Researcher: The target is a DUF4442 domain-containing protein from Parvularculaceae, possibly just one domain of it, and the binder is an antibody Fv.

Target sequence: MDAREMVKASMVNMVPFARELGVELTEVGDGSAAGRLALNDGIKNHIGTMHAGAMFTLGETVSGGASSGTFAEQLMSIRPLAAQATIRYLKIAKGDLTATAKTSDSGDVLRDRLAADGKVMFTVSVAIMDETGEEVAAMSVDWSVKKL

Starting Fv: VH: QVQLQESGPGLVKPSETLSLTCTVSGGSKNSVFKQWGWIRQPPGKGLEWIGSIFVTGVANYNPSLKSRVTISVDTSKNQFSLKMNSMTAADTAVYYCARMAPYIKDSSSYYAYYYIDYWGQGTLVTVSS VL: QSALTQPPSVSGAPGQRVAISCTGSSAKIGAGSDFHWYQQLPRTAPKLLIYGDDERASGVPDRFSGSQSGTSASLVITGLQPEDEADYFCQSEEDRYLRYVFGTGTKVTVL

Backbone model:
């Protein structure tokens, strides 16, 4: 089992809030990730659609997947931290959501900076799509990763 | 090969706090995705999961015990610990520490189920005045 | 009540087949949940026997096999041997909450 497959299947187990909402990581790559969140009664807003906080949680979690996927071989020796996030809610979401995330630089660049400096900061861009294929939210998450 | 060894008092007075430490030695392929757990077994009875913790500090507890249990990890000492408050005679048991490993059946799975791949030898804790 | 119920005991003569059920409460055990099995020899710690429903741990003879259906599981021992006399526990988790639960335990007696 390679390290990125383990991030995909296990990272959410370490994020109790995301797990409780039902967030799933569906892909984890080098500087990239994808996830989904099925609409359910516990995460609806007052009009029966996906709560804005649940959309944020999906996006933040998938951004963490992209970060962890980038550093998958050294997770025991680093401390990752989300430092800031912005989200724009673009449209009322219909049904189940998916998210895709990509780091601002290639994984090789980020790993080289971590090795050289003991620390790296980068941005993860997230697109959140509804089941009709519309982009319903866009996020930017700033990550800080430090060697322990 | 991973080895786990419990240490702590074998006798605790009612209402006092149990404090146990598990020391982890040996092994390869440590992973942030392993959990470090505590299980107990009253004499002649079954097994009860008390709780477990990831090295990140995220802990999960048996709901029936959660109000009086704290598990912590100290990676610098290769140790994790159990504190259980307000002990009673019903808490007399053999206490095991354990390593819990994730299992994924295939690449289409989005959720890892956990099993215990290594058990400690167990330590009897008797609650008596 | 326990989320996982096992018969208190099963017995068989050497060479026979025994099966141990692990019946999950549908209110607590999700369909398709993985089941794991532990063998506890007298006065010893439990040890891993089967994980992921049907995977044998290292060194476990192929006369031990596991299976899963719905919210329940079964451990089968064929060619029963005197050294198989032990307590056997299944283990799974309650749906989506990382709450690990053990079955009530089954004593296997070899006649």
């Amino acid at each position: 089992m390679d390290a990125r497959e383990m991030v995909k299947a296990s990272m959410v187990n370490m994020v109790p809030f995301a797990r409780e909402l039902g967030v799933e990581l569906t892909e984890v790559g080098d500087g990239s990730a994808a996830g989904r969140l099925a609409l359910n009664d516990g995460i609806k807003n007052h009009i029966g659609t996906m709560h804005a906080g649940a959309m944020f949680t999906l996006g933040e979690t998938v951004s963490g997947g992209a970060s962890s996927g980038t550093f998958a071989e050294q997770l025991m020796s680093i401390r990752p931290l989300a430092a800031q996030a912005t989200i724009r809610y673009l449209k009322i979401a219909k049904g189940d959501l998916t998210a895709t995330a990509k780091t601002s630089d290639s994984g090789d660049v980020l790993r080289d900076r971590l090795a050289a400096d003991g620390k790296v900061m980068f941005t993860v861009s997230v697109a959140i799509m509804d089941e009709t294929g519309e982009e319903v939210a866009a996020m930017s998450v700033d990550w800080s990763v430090k060697k322990l | 090969q991973v080895q786990l060894q419990e240490s702590g008092p074998g006798l605790v007075k009612p209402s006092e706090t149990l404090s146990l430490t598990c020391t982890v030695s040996g092994g390869s392929k440590n992973s942030v995705f392993k959990q470090w757990g505590w299980i107990r077994q009253p004499p002649g009875k079954g097994l009860e999961w008390i709780g477990s913790i990831f090295v990140t500090g995220v802990a999960n507890y048996n709901p029936s015990l959660k109000s009086r249990v704290t598990i912590s990890v100290d990676t610098s000492k290769n140790q994790f610990s159990l504190k259980m408050n307000s002990m009673t005679a019903a808490d007399t048991a053999v206490y095991y520490c354990a390593r819990m490993a994730p299992y994924i059946k295939d690449s289409s799975s989005y959720y890892a189920y956990y099993y215990i791949d290594y058990w400690g030898q167990g330590t009897l804790v008797t609650v008596s005045s | 009540q326990s989320a996982l119920t096992q018969p208190p005991s099963v017995s068989g003569a050497p060479g026979q087949r025994v099966a141990i059920s692990c019946t999950g409460s549908s209110a607590k055990i999700g369909a398709g949940s993985d089941f794991h099995w532990y063998q506890q020899l007298p006065r010893t710690a439990p040890k891993l026997l089967i994980y992921g429903d049907d995977e044998r741990a290292s060194g476990v003879p192929d006369r031990f096999s596991g299976s899963q259906s719905g919210t329940s599981a079964s451990l089968v021992i064929t060619g029963l041997q005197p050294e198989d006399e032990a307590d056997y526990f299944c283990q799974s988790e309650e749906d989506r909450y990382l709450r690990y639960v053990f079955g009530t335990g089954t004593k296997v007696t070899v006649l």

Where is the site?

Modeller: Mostly on the target's N-terminal helical region, including Met6, Ala9, Asn13, Met14 and Arg19. Loop residues Leu75 and Met76 lie on one side, and strand residues such as Glu24 and Arg36 on the other. Antibody residues are marked VH or VL and numbered sequentially along each chain; unmarked ones are the target's. All structures and outcomes here are computed, not measured in experiments.

Researcher: With the starting design as the baseline, what does VH Phe33→Asn do in CDR-H1?

Modeller: It scores far below the baseline. The phenylalanine rests against the target's Met6, Val7, Ser10, Met11, Met14 and Leu75, a largely hydrophobic patch. With asparagine, the prediction finds no reliable way to place the antibody. A small polar amide is probably a poor substitute for a ring on so greasy a surface.

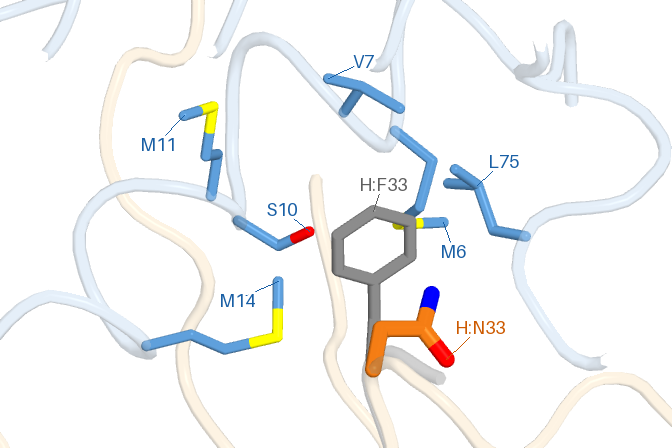
VH Phe33→Asn beside Met6, Val7, Ser10, Met11, Met14 and Leu75, with the old side chain gray, the new one orange and target residues blue. These views use one predicted model apiece and draw its polar contacts as dashes; some don't hold up in repeat predictions, and the text doesn't count them.

Researcher: And VH Pro102→Leu, in CDR-H3?

Modeller: This variant ranks worse. Proline touches Met6, whereas leucine meets Ser10. VH Tyr114 gains a hydrogen bond to Ser10, but VH Ala112 loses both its packing and its backbone hydrogen bond with Ala9. The replacement seems to unsettle the loop's fit against the helix.

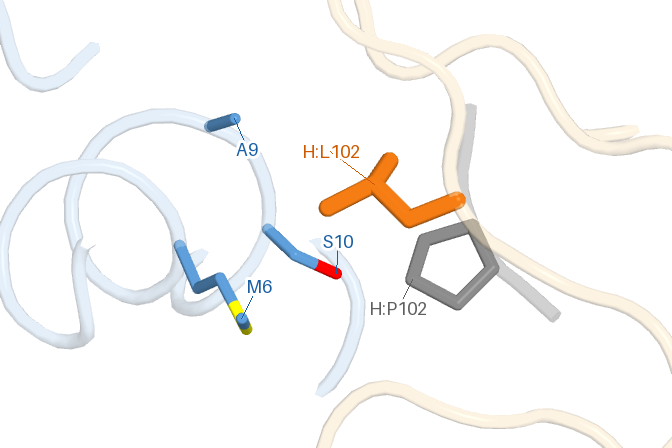
VH Pro102→Leu with target Met6, Ala9 and Ser10.

Researcher: What about VH Phe33→Val?

Modeller: Predicted binding is far weaker, and again no dependable complex emerges. Valine is hydrophobic but short, so it presumably cannot span the patch from Met6 to Leu75 as the ring does. Nonpolar character alone appears insufficient.

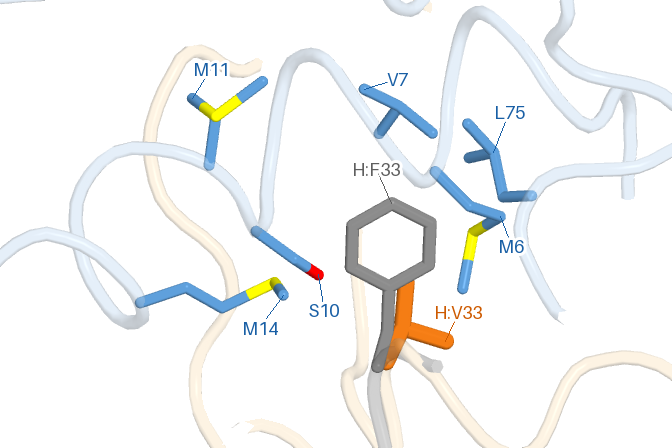
VH Phe33→Val with target Met6, Val7, Ser10, Met11, Met14 and Leu75.

Researcher: How does VH Tyr110→Val fare in CDR-H3?

Modeller: It comes out ahead in the prediction and becomes the baseline. Tyrosine lies against Glu24, Thr26 and Arg36. Valine only grazes those residues, along with Lys8, Ala9 and Leu25, while VH Ile104 picks up contact with Glu5. Perhaps the smaller side chain lets the loop settle more comfortably beside this polar strand surface.

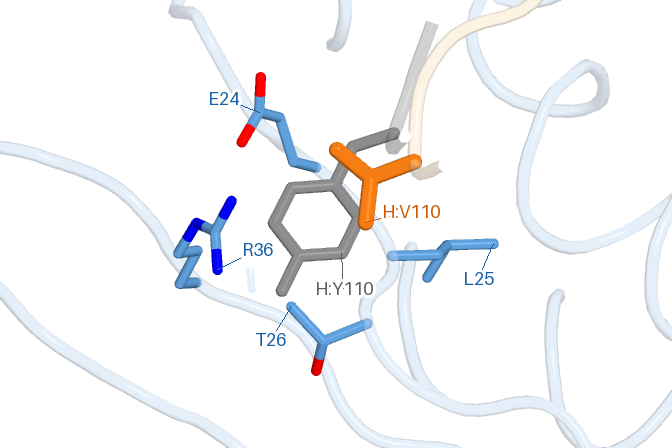
VH Tyr110→Val with target Glu24, Leu25, Thr26 and Arg36.

Researcher: What happens with VH Thr56→Asn, in CDR-H2?

Modeller: It ranks about level, so threonine stays. In the current baseline, threonine only brushes Met14. Asparagine lies against that residue and hydrogen-bonds to its backbone. The bond may do little more than repay the cost of taking water away from the amide.

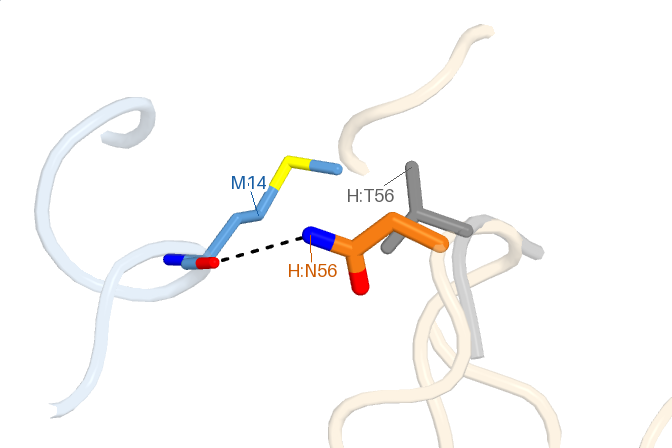
VH Thr56→Asn with target Met14.

Researcher: And VH Phe54→Leu, in the same loop?

Modeller: Predicted binding is essentially unchanged, and phenylalanine is retained. Both side chains sit against Asn13 and Met14, which suggests that a sizeable nonpolar group serves here without having to be aromatic.

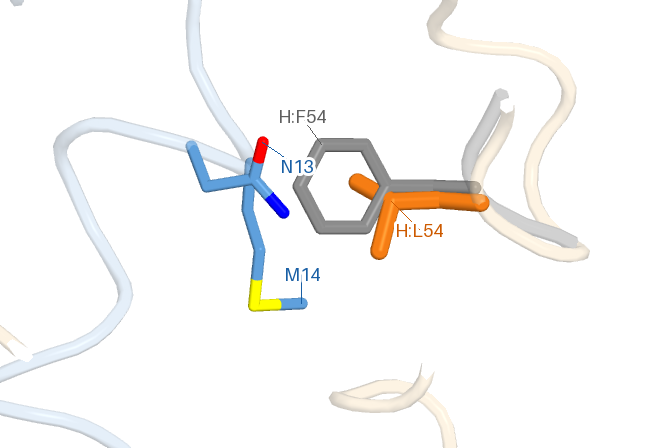
VH Phe54→Leu with target Asn13 and Met14.

Researcher: What does VH Ser109→Gly do in CDR-H3?

Modeller: The variant scores below the baseline. Serine lightly touches Lys8 and Ala9, and glycine only Lys8. VH Val110 moves against Glu24, while VH Ile104 loses Glu5. Such small shifts explain little, though glycine's flexibility could make the loop's bound shape harder to hold.

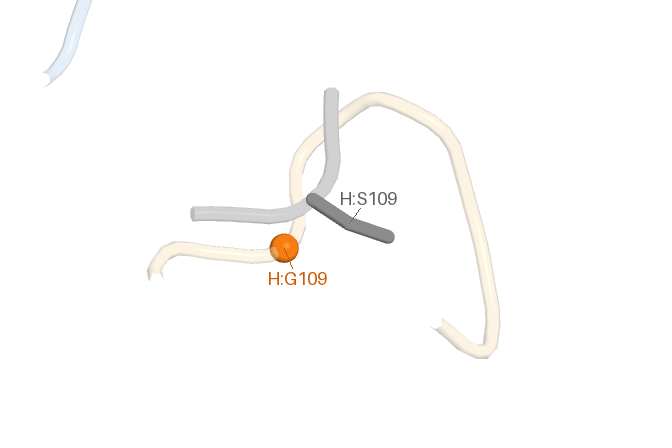
VH Ser109→Gly, with no target residue near enough to be drawn.

Researcher: How about VH Val32→Phe, in CDR-H1?

Modeller: Predicted binding is stronger, and this replacement joins VH Val110 in the baseline. The partners remain Met14, Leu75 and Met76, but a broad ring probably covers them more fully, and flexible methionines pack well around aromatics. Elsewhere, VH Phe33 gives up its contact with Met14, and the backbone of VH Ala112 gains a hydrogen bond to Asn13.

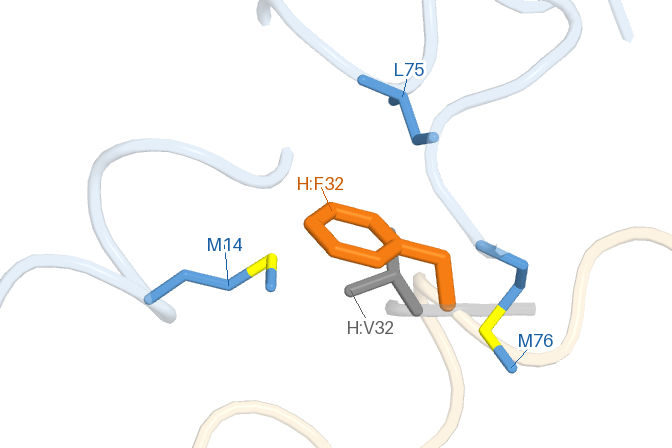
VH Val32→Phe with target Met14, Leu75 and Met76.

Researcher: And next door, VH Ser31→Tyr?

Modeller: It scores about the same as the baseline, which keeps its serine. Tyrosine turns a glancing contact with Met76 into real packing, and VH Phe33 regains Met14. Extra coverage at this edge of the patch apparently adds little.

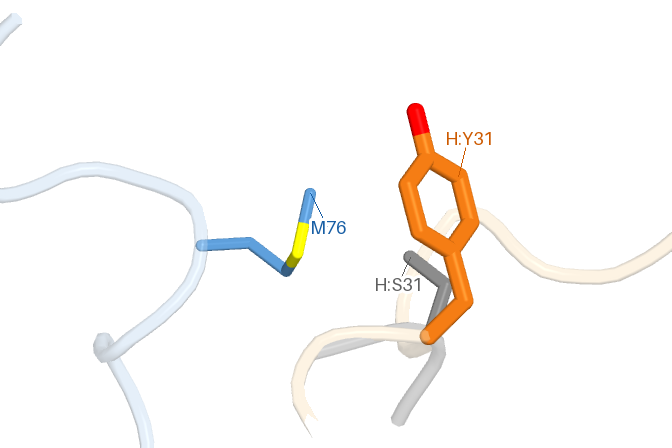
VH Ser31→Tyr with target Met76.

Researcher: What about VH Phe32→Leu?

Modeller: That comes out behind in the prediction. Leucine still reaches Met14, Leu75 and Met76, and VH Phe33 touches Met14 again. However, VH Tyr111 loses its packing on Asn13, and VH Ala112 its hydrogen bond to that residue. With both valine and leucine trailing phenylalanine, the ring seems to fit best, perhaps also helping to seat CDR-H3.

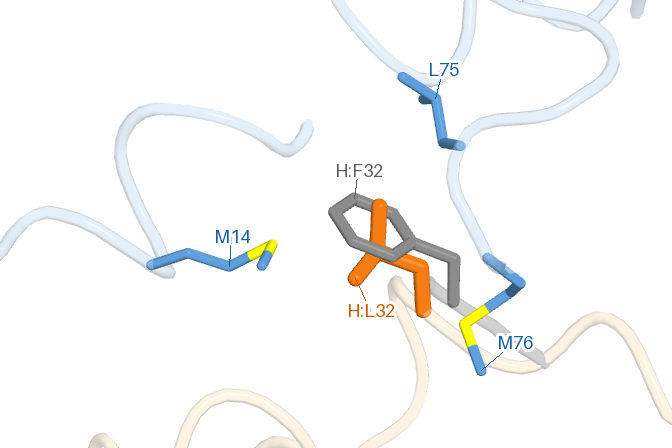
VH Phe32→Leu with target Met14, Leu75 and Met76.

Researcher: How does VH Phe54→Tyr compare?

Modeller: It ranks worse. Tyrosine keeps Met14 but no longer meets Asn13. VH Phe33 gains Met14, while VH Tyr111 and VH Ala112 lose the same links to Asn13 as in the previous variant. Since leucine is tolerated here, the likely problem is the hydroxyl's added length or polarity.

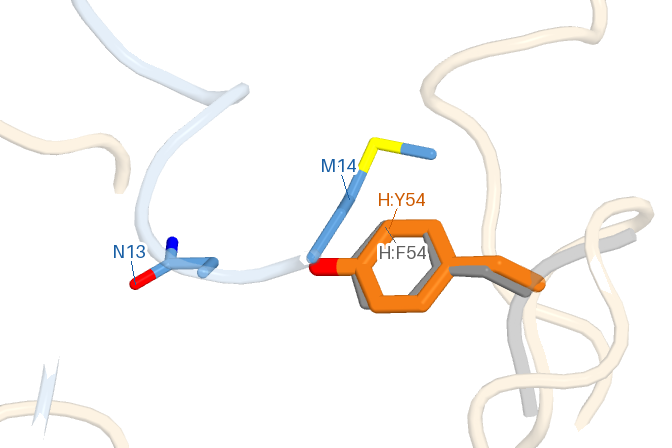
VH Phe54→Tyr with target Asn13 and Met14.

Researcher: What is the effect of VH Pro102→Asn?

Modeller: It comes out roughly even in the prediction, so proline remains. Asparagine preserves the contact with Met6. VH Val55 gains Met76 and VL Tyr97 gains Val12, while VH Tyr111 loses Asn13. Proline's rigid ring does not appear essential, although leucine's result suggests that the position is selective.

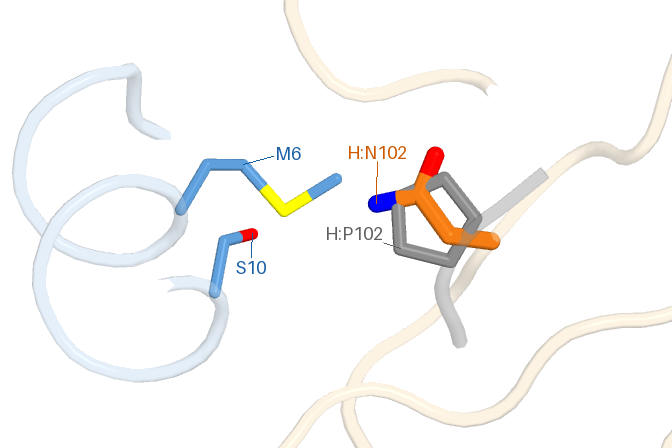
VH Pro102→Asn with target Met6 and Ser10.

Researcher: And VH Phe33→Tyr?

Modeller: This variant scores below the baseline. Tyrosine holds on to Met6, Val7 and Ser10 but loses Leu75. A ring keeps a defined complex where asparagine and valine do not, yet the hydroxyl probably sits badly in this nonpolar patch.

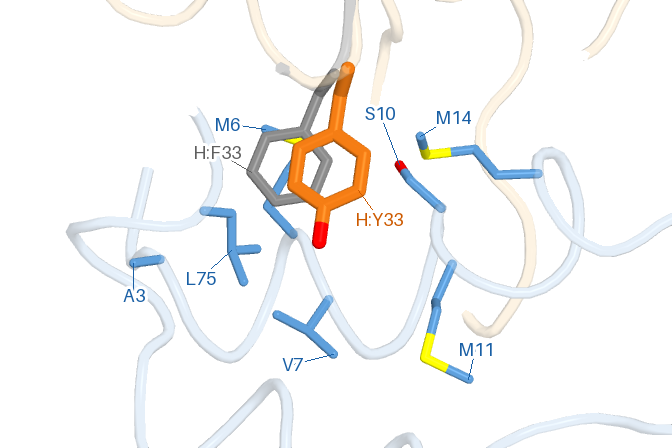
VH Phe33→Tyr with target Ala3, Met6, Val7, Ser10, Met11, Met14 and Leu75.

Researcher: What does VL Leu98→Gly do in CDR-L3?

Modeller: It ranks better and is carried into the baseline. Leucine presses against Asn13 and Arg19, whereas glycine just skims Arg19. Packing also drops away between VH Pro102 and Met6, and between VH Ala112 and Ala9, so the contacts don't account for the gain. Possibly leucine crowds these polar target residues, or glycine allows a more suitable turn.

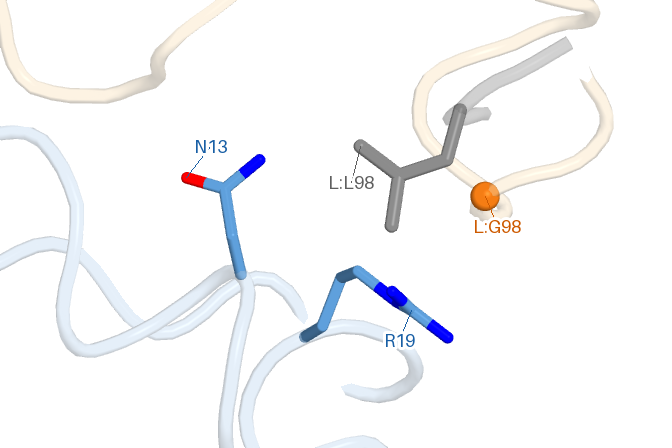
VL Leu98→Gly with target Asn13 and Arg19.

Researcher: How does VH Pro102→Val fare?

Modeller: Predicted binding is far weaker. Proline now sits only loosely by Met6 and Ser10. Valine does pack against Met6, but VH Asn60 loses its hydrogen bond to Arg19, and VH Tyr111 its contact with Asn13. Like leucine, and unlike asparagine, valine is a branched hydrophobe, which may disturb the loop enough to affect contacts farther away.

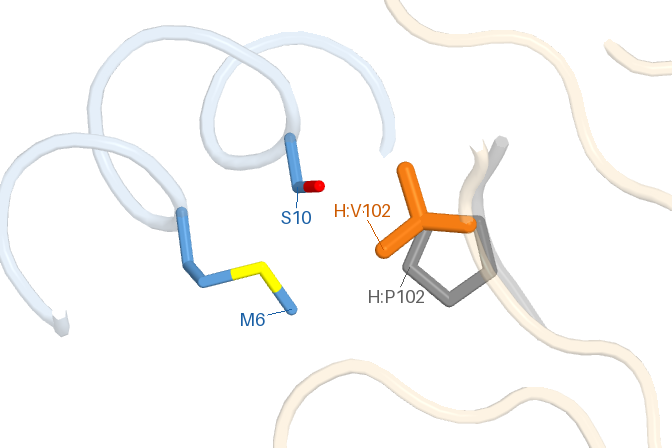
VH Pro102→Val with target Met6 and Ser10.

Researcher: And VH Ser108→Asn, in CDR-H3?

Modeller: It ranks about the same, and serine is kept. Either small polar side chain makes only faint contact with Lys8, consistent with a position that faces mostly solvent.

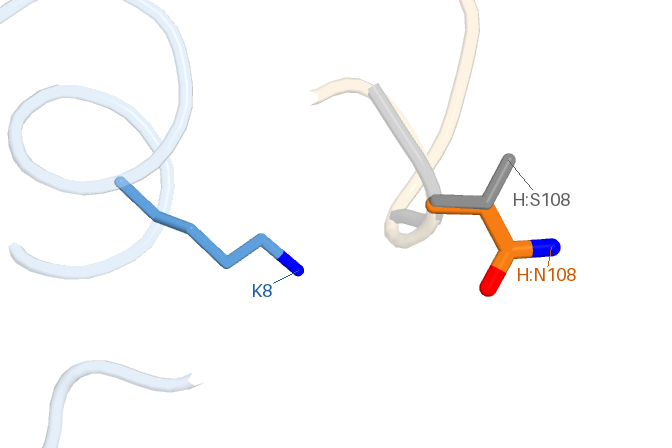
VH Ser108→Asn with target Lys8.

Researcher: Which design is best overall?

Modeller: The one combining VH Val32→Phe, VH Tyr110→Val and VL Leu98→Gly. It scores far above the starting design, and its interface is predicted with confidence.

Final Fv: VH: QVQLQESGPGLVKPSETLSLTCTVSGGSKNSFFKQWGWIRQPPGKGLEWIGSIFVTGVANYNPSLKSRVTISVDTSKNQFSLKMNSMTAADTAVYYCARMAPYIKDSSSVYAYYYIDYWGQGTLVTVSS VL: QSALTQPPSVSGAPGQRVAISCTGSSAKIGAGSDFHWYQQLPRTAPKLLIYGDDERASGVPDRFSGSQSGTSASLVITGLQPEDEADYFCQSEEDRYGRYVFGTGTKVTVL

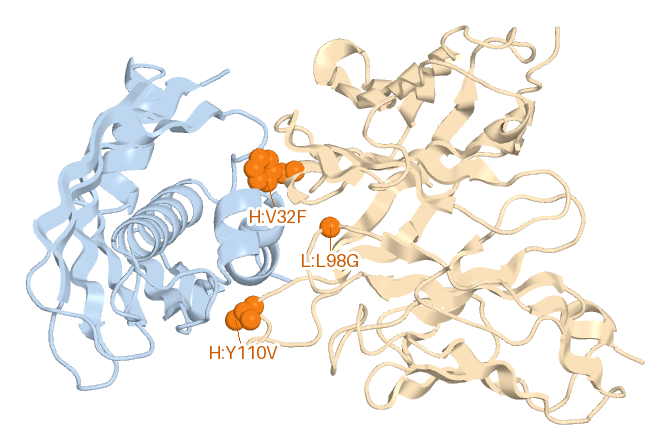
The whole final complex, with the target pale blue, the antibody pale orange and side chains that differ from the start as orange spheres.

Researcher: So what does this target want from a binder?

Modeller: The predictions favor phenylalanines on its hydrophobic patch: VH Phe33 against Met6, Val7, Ser10 and Leu75, and VH Phe32 against Met14, Leu75 and Met76. Beside them, VH position 54 suits phenylalanine or leucine against Asn13 and Met14.

The favored design also lays CDR-H3 along the helix, with VH Ile104 on Met1, Met6 and Ala9, and backbone hydrogen bonds from VH Ser107 to Lys8 and from VH Ala112 to Ala9 and Asn13. VH Tyr111 and VH Tyr114 flank Asn13. At the polar edge, VH Asn60 and the backbone of VL Tyr97 hydrogen-bond to Arg19, and VL Arg96 forms a salt bridge with Glu24. These contacts are modelled, but no variant replaces those antibody residues.

Near that edge, the predictions prefer smaller residues: valine at VH 110 and glycine at VL 98. They disfavor shrinking either CDR-H1 phenylalanine, adding a hydroxyl at VH 33 or 54, leucine or valine at VH 102, and glycine at VH 109. Extra contact at VH 31 or 56 brings no clear predicted benefit.